Scientist: The target is RidA, a bacterial enamine deaminase, and the site is a patch of its loops. The binder is a nanobody, and numbering is sequential along each chain, with no antibody scheme.

Target sequence: MPCKIIQPKHVHSTAGVGYSHVAMAGRTVYIAGQIALDPAGNLVGKGDAEAQTRQVYANLRAILVELGGGLGDIVKMTTYLTDRGQLEAFRRVRNAVFSEPFPPNTLLFIGGLAHPDYLVEIEAVAVLDCAPPAGTP

Starting nanobody: QVQLQESGGGLVQAGGSLRLSCAASGYTFSRLVFGWYRQAPGKEREFVAAIHSDGSTYYADSVKGRFTISRDNAKNTVYLQMNSLKPEDTAVYYCAATRFEDGIPKSYWGQGTQVTVSS

The two are predicted to dock like this:
Amino acid sequence: MPCKIIQPKHVHSTAGVGYSHVAMAGRTVYIAGQIALDPAGNLVGKGDAEAQTRQVYANLRAILVELGGGLGDIVKMTTYLTDRGQLEAFRRVRNAVFSEPFPPNTLLFIGGLAHPDYLVEIEAVAVLDCAPPAGTP
Amino acid sequence: QVQLQESGGGLVQAGGSLRLSCAASGYTFSRLVFGWYRQAPGKEREFVAAIHSDGSTYYADSVKGRFTISRDNAKNTVYLQMNSLKPEDTAVYYCAATRFEDGIPKSYWGQGTQVTVSS
């Protein structure tokens, strides 16, 4: 079993939905797939993969900041898109949010997510205090 | 099934304050997540603030430090205290409640209350 299950407070609640947002084992953080729900549980960017991708990254950031880290601590992502036409929108957001060196990522196009309005889901693994110093090439 | 009714909107001068209320019925209040949203004319509805069932609060950057969301479970009411109001805060303000069923969020919306901030 994981050493600690965490219910972050700065993203939508998973109470009663059958899973938790986070499990930690030492400094390693396993983050459940994030969808484009705002903190009140409402979808951001219906029909808009760019807006949904921004919200998904905002949710990952909020979880990691609450745990004392940031997006720079991510060591692996898996990205699920529902349609190939969404790839360019996803890449624009990724390039605005991340810079070299990019974390490892698996990108998949799938038949659907838990609701047909969800276009983007991203799960992640982070290791706290893994981020390189700011400004280092 | 969840019904929401906002009140407390009105006209106020810049720098002033208003307190919005959202009365909820038709479901167990203490289990709902509430949010405030606003929509200015010609703009998309935007997130303002949220309060979870455990009392944790969240704010859009544009309102942090000026607005406070709260809930009173005994009165089945959510509040938005708005201080240091700016003309840019002018909008229709909506209360929303979110209920999770079988892992899927279901949202309920009020009719909205107008807030107008004049110079």

How do they meet?

Colleague: Every structure and binding effect here is computed, not measured. The target's Asp38 to Asn42 loop lies against the nanobody's framework residues Tyr37, Phe47 and Trp109 and parts of its CDRs. CDR2 also reaches the target's Lys9 to Ser13 stretch, while CDR3 meets target Val17 and Ala114.

Scientist: What does mutating the nanobody's Pro105 to Leu do?

Colleague: Predicted binding is reduced. This CDR3 proline only grazes target Leu37, Gly41 and Tyr118, yet with leucine the complex cannot be modelled reliably. Its rigid ring may help shape the loop. The starting design remains the parent, meaning the best design so far.

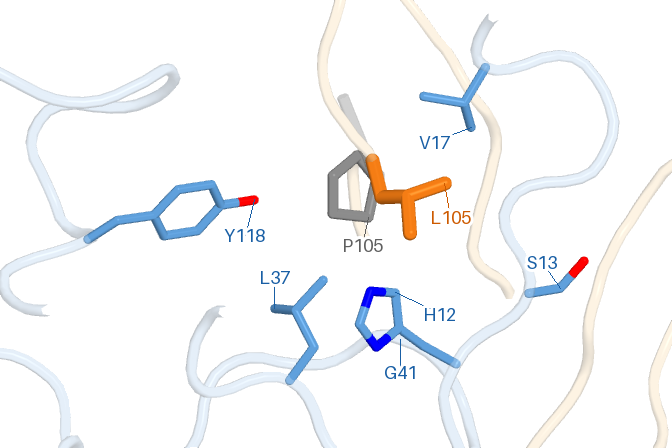
Pro105 to Leu, with the old side chain gray, the new one orange, and target residues including Leu37, Gly41 and Tyr118 blue. Each close-up shows one of several predicted models, with close polar atoms joined by dashes; the discussion ignores those that don't recur across predictions.

Scientist: And Ser53 to Gln, in CDR2?

Colleague: That design is a better predicted binder. Serine has no consistent contact, whereas glutamine hydrogen-bonds to target Ser13, presumably because its longer side chain spans the gap. Gln53 is carried forward.

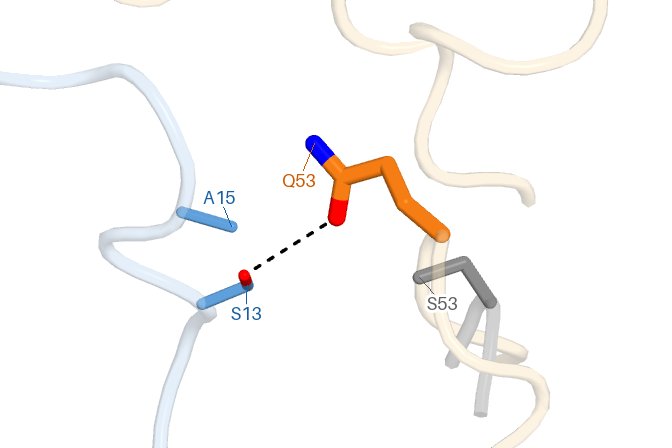
Ser53 to Gln, beside target Ser13 and Ala15.

Scientist: What about Asp102 to Asn, in CDR3?

Colleague: Predicted binding is essentially unchanged. Neither the acid nor its neutral amide engages the target steadily. Elsewhere, binder His52 gains a hydrogen bond to the target's Val11 backbone, and binder Tyr37 loses its packing against target Asp38. The parent keeps Asp102.

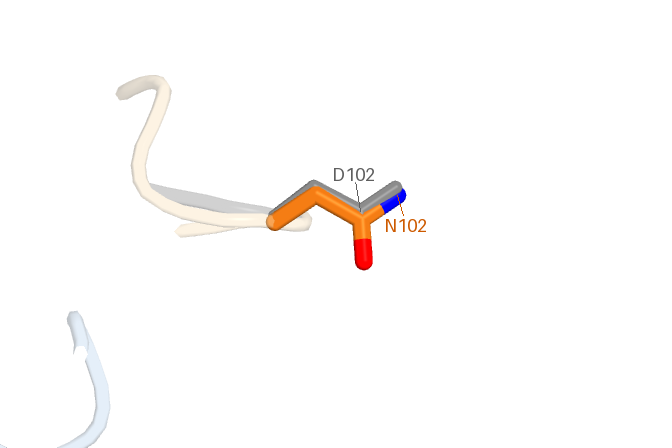
Asp102 to Asn, with no target residue close enough to draw.

Scientist: How does Val33 to Ser fare, in CDR1?

Colleague: It is computed to be about neutral. Valine rests against target Ala40, which the smaller serine only brushes. CDR2 contacts also shift: His52 and Ser56 take over from Tyr58 against target Lys9, and His52 loses target His12 but bonds to the Val11 backbone. These changes may offset each other, and the parent stays as it is.

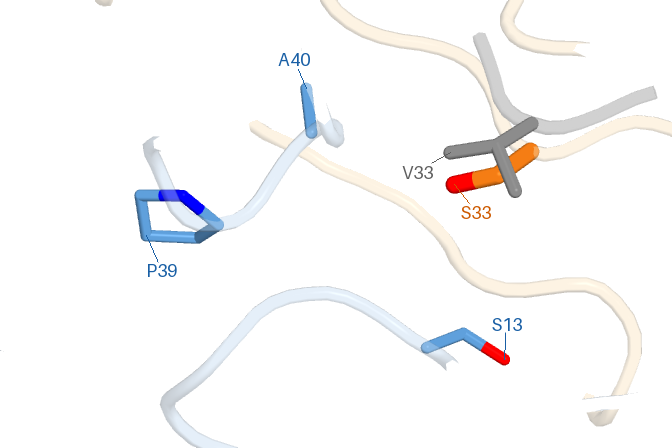
Val33 to Ser, near target Ser13, Pro39 and Ala40.

Scientist: And Tyr58 to Trp, in CDR2?

Colleague: Predicted binding stays about level. Both rings lie against target Lys9, His10 and Pro39. Tryptophan adds a hydrogen bond to the Lys9 backbone, apparently for no net benefit, so it is not adopted.

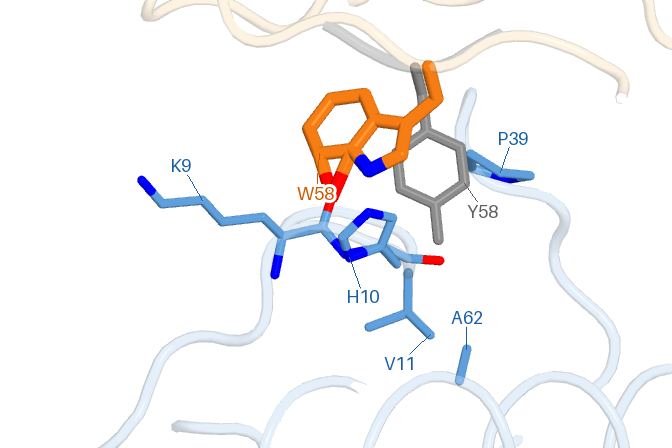
Tyr58 to Trp, with target residues including Lys9, His10 and Pro39.

Scientist: What happens with Arg99 to Tyr, in CDR3?

Colleague: Predicted binding is improved, and this design becomes the parent. Neither residue holds a target contact. Binder His52 gains the bond to the target's Val11 backbone, but that also appears in designs with no improvement, so the contacts don't explain this result.

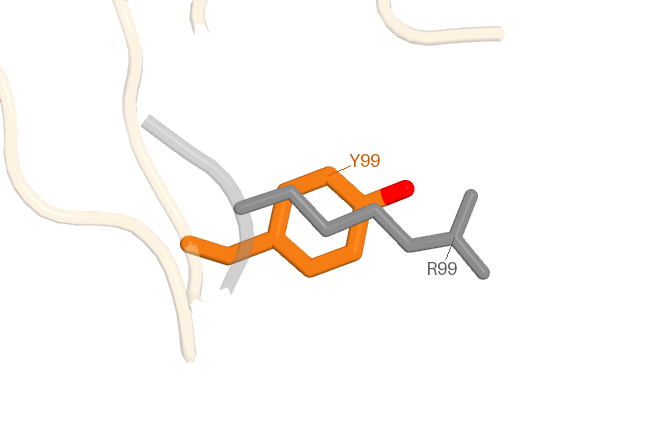
Arg99 to Tyr, with no target residue within drawing range.

Scientist: And Ala96 to Gly, at the base of CDR3?

Colleague: It makes a poorer predicted binder. Alanine's light touch on target Asn42 disappears with its methyl group, and glycine may also loosen the backbone. Ala96 stays.

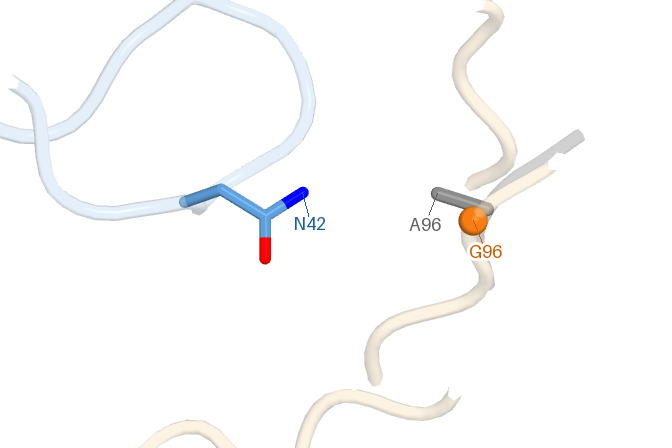
Ala96 to Gly, beside target Asn42.

Scientist: What does Val33 to Ser do on the present parent?

Colleague: Here it is computed to be favorable, and it is kept. Contact with target Ala40 again fades, but binder His52 now meets target Lys9, while in CDR3 Phe100 reaches target His12 and Pro105 reaches target His115. The smaller residue may let CDR3 settle differently. This parent differs from the earlier one only by Tyr99, so the mutation's value seems to depend on its background.

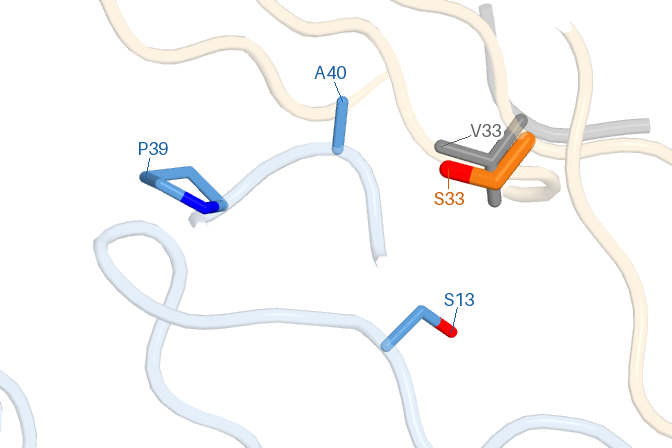
Val33 to Ser, shown with target Ser13, Pro39 and Ala40.

Scientist: What about Gln53 to Ser together with Ser107 to Gln?

Colleague: Predicted binding is greatly reduced, and neither is kept. In the parent, Gln53 hydrogen-bonds to target Ser13, and Ser107 in CDR3 to target Asn42. The new design has no dependable modelled arrangement. It undoes an earlier gain and enlarges a small contact residue, but I can't apportion the loss.

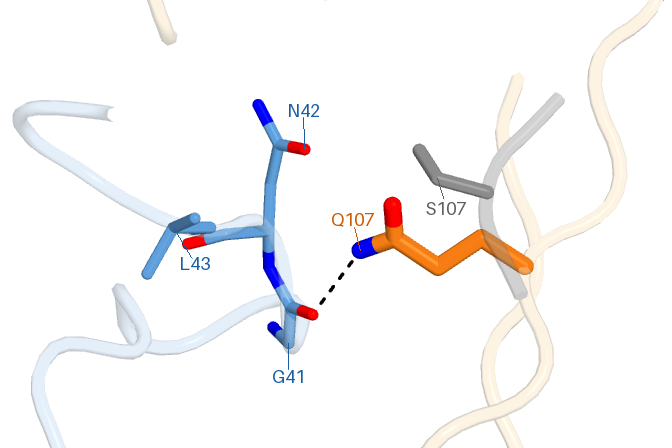
Ser107 to Gln, near target Gly41, Asn42 and Leu43.

Scientist: And Phe34 to Ile, in CDR1?

Colleague: That is a much poorer predicted binder. A faint contact with target Ala40 goes, and binder Phe100 leaves target His12. Those changes seem too small to account for it. This position usually faces a nanobody's core, so the ring may support the binding loops from beneath. Phe34 remains.

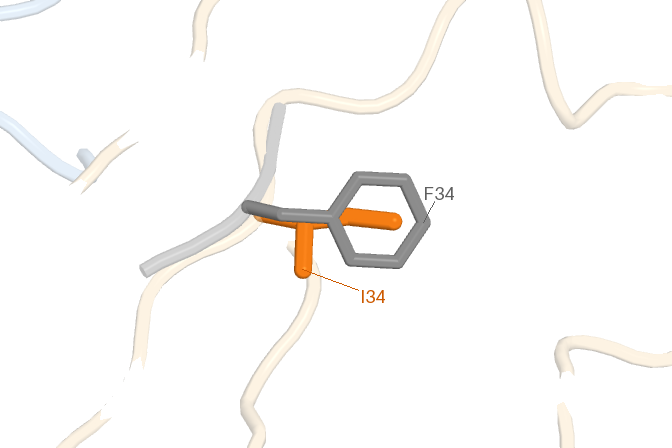
Phe34 to Ile, with no target residue near enough to show.

Scientist: How about Phe100 to Tyr, in CDR3?

Colleague: The mutation is computed to be strongly unfavorable. Phenylalanine sits against target His12, Val17 and Leu37. Tyrosine keeps Val17 but trades the others for Ser13, hydrogen-bonding to its backbone, while binder Pro105 moves from target His115 to Leu37. Accommodating the hydroxyl may pull the ring from a better nonpolar fit. The parent keeps phenylalanine.

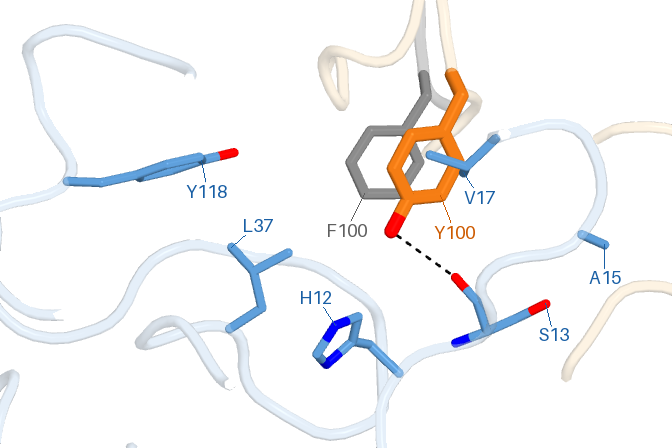
Phe100 to Tyr, among target residues including His12, Ser13, Val17 and Leu37.

Scientist: And Ser107 to Arg?

Colleague: Predicted binding is sharply reduced, so serine stays. It hydrogen-bonds to target Asn42, whereas the arginine design cannot be placed on the target with confidence. Together with the design containing Gln107, this suggests little room for a long side chain.

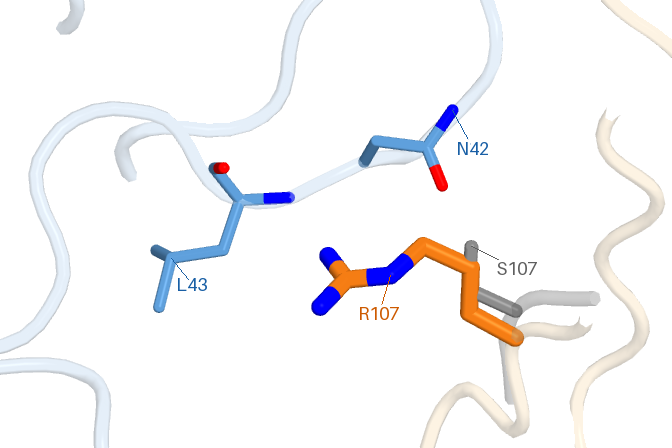
Ser107 to Arg, beside target Asn42 and Leu43.

Scientist: What comes of Tyr58 to His with Ile104 to Lys?

Colleague: The pair gives a better predicted binder, and both enter the parent. His58 preserves the packing against target His10 and Pro39 and adds a hydrogen bond to His10. In CDR3, Ile104 only skims target Ala114 and His115, and lysine makes no lasting contact. Binder Phe100 also loses target His12. The new bond may help, as may a charged residue facing solvent, but neither mutation is isolated.

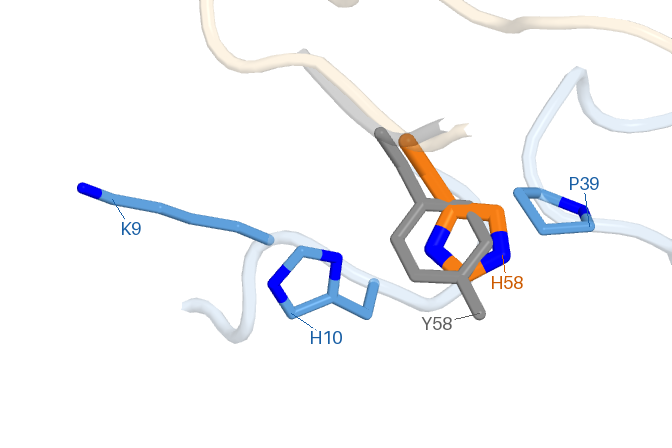
Tyr58 to His, with target Lys9, His10 and Pro39.

Scientist: And His52 to Trp, in CDR2?

Colleague: That design is a far poorer predicted binder and is dropped. Histidine fits against target Lys9 and Ser13 and hydrogen-bonds to the backbones of Val11 and Pro39, bridging the loops. Tryptophan yields no trustworthy placement. It is bulkier and lacks histidine's second ring nitrogen, so it probably cannot reproduce that bridge.

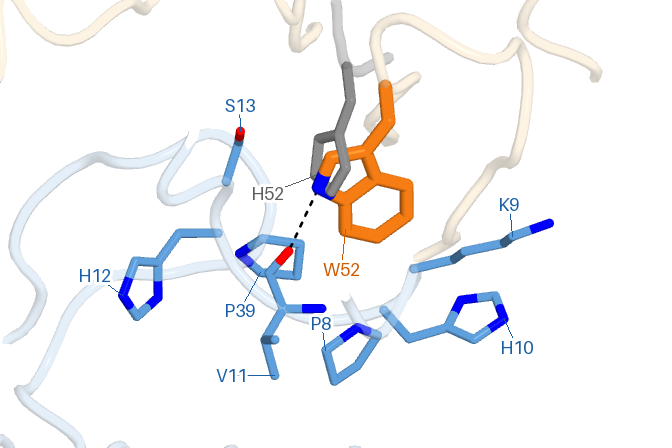
His52 to Trp, with target Pro8 through Ser13 and Pro39.

Scientist: What does Ser56 to Tyr do, also in CDR2?

Colleague: It greatly reduces predicted binding. Tyrosine retains serine's contact with target Lys9 and adds packing and a hydrogen bond to target His10, but binder His58 stops packing against that histidine. The new ring may displace a better partner. Ser56 is retained.

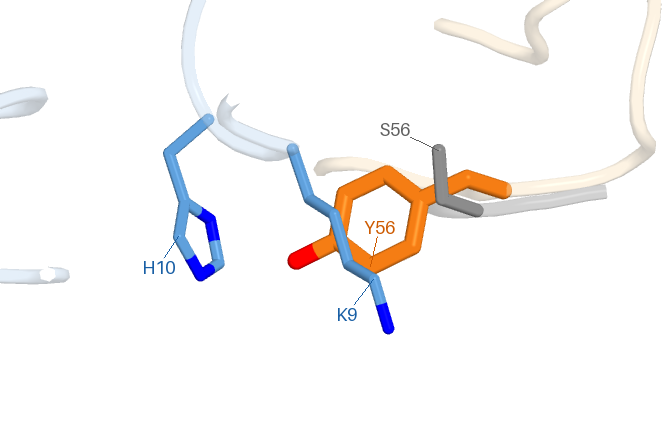
Ser56 to Tyr, beside target Lys9 and His10.

Scientist: And Pro105 to Leu on the present parent?

Colleague: It is computed to be highly unfavorable. Proline now rests on target His115, whereas leucine lies against target Leu37 instead. Leucine fares worse in both backgrounds, consistent with proline shaping CDR3, and the parent is unchanged.

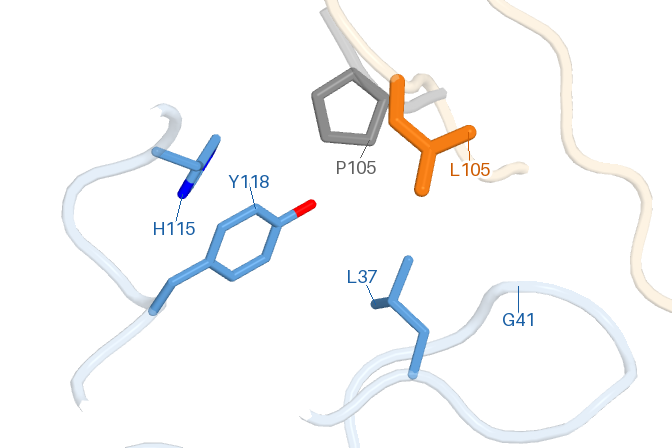
Pro105 to Leu, near target Leu37, Gly41, His115 and Tyr118.

Scientist: How about Thr98 to Val plus Phe100 to His, both in CDR3?

Colleague: Predicted binding is reduced, and neither is carried forward. Valine still touches target Gly41 but, lacking a hydroxyl, loses threonine's hydrogen bond to the Ala40 backbone. Histidine still meets target Val17, though with a more polar ring. Binder Trp109 also comes away from target Asn42. Either mutation, or both, could be responsible.

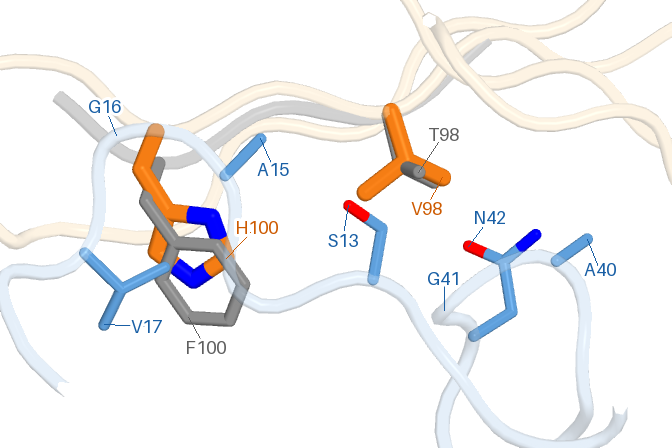
Thr98 to Val and Phe100 to His, with target residues including Val17, Ala40, Gly41 and Asn42.

Scientist: And Gln53 to Thr with His58 to Tyr?

Colleague: Together they make a much poorer predicted binder, so the parent stands. Threonine loses the hydrogen bond to target Ser13 and merely brushes Ala15. Tyrosine keeps the packing against target His10 and Pro39 but loses the His10 hydrogen bond. Binder His52 also leaves target Ser13. A new salt bridge from binder Asp54 to target Lys9 apparently fails to compensate, though each mutation's share is unclear.

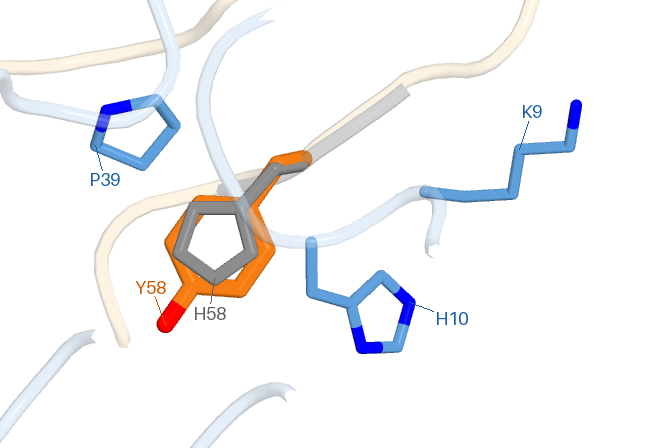
His58 to Tyr, beside target Lys9, His10 and Pro39.

Scientist: Which design is best overall?

Colleague: The one carrying Val33 to Ser, Ser53 to Gln, Tyr58 to His, Arg99 to Tyr and Ile104 to Lys. It is a far better predicted binder than the start, with a confidently modelled interface.

Final nanobody: QVQLQESGGGLVQAGGSLRLSCAASGYTFSRLSFGWYRQAPGKEREFVAAIHQDGSTHYADSVKGRFTISRDNAKNTVYLQMNSLKPEDTAVYYCAATYFEDGKPKSYWGQGTQVTVSS

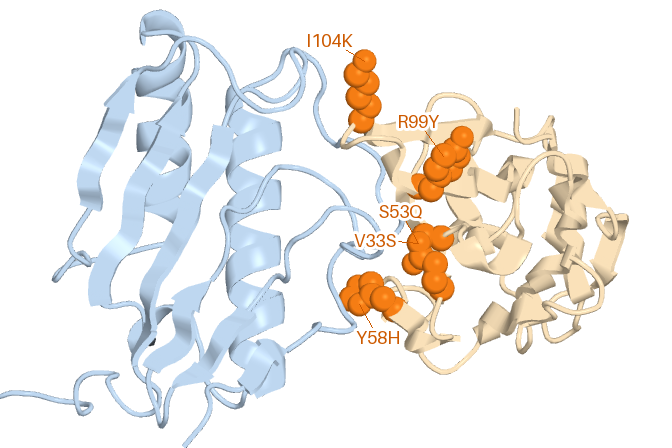
The whole final complex, with the target pale blue, the binder pale orange, and side chains that differ from the start as orange spheres.

Scientist: So what does this target want from a binder?

Colleague: The predictions favor holding the target's Asp38 to Asn42 loop with the binder's aromatic Tyr37, Phe47 and Trp109, a small Ala50, and short hydroxyl side chains at 98 and 107. Along the target's Lys9 to Ser13 stretch, they favor a polar CDR2: a bridging His52, a far-reaching Gln53, a small Ser56 and His58, whose gain comes paired with Lys104. In CDR3 they favor nonpolar Phe100 against target Val17 and Pro105 against target His115. Phe34, Ala96, Tyr99 and, in that background, Ser33 are preferred despite little direct contact.

They disfavor bulky replacements at binder positions 52, 56 and 107, leucine at 105, and trimming the likely supports at 34 and 96. They also argue against buying a hydrogen bond at the cost of existing packing, as tyrosine appears to do at 56 and 100.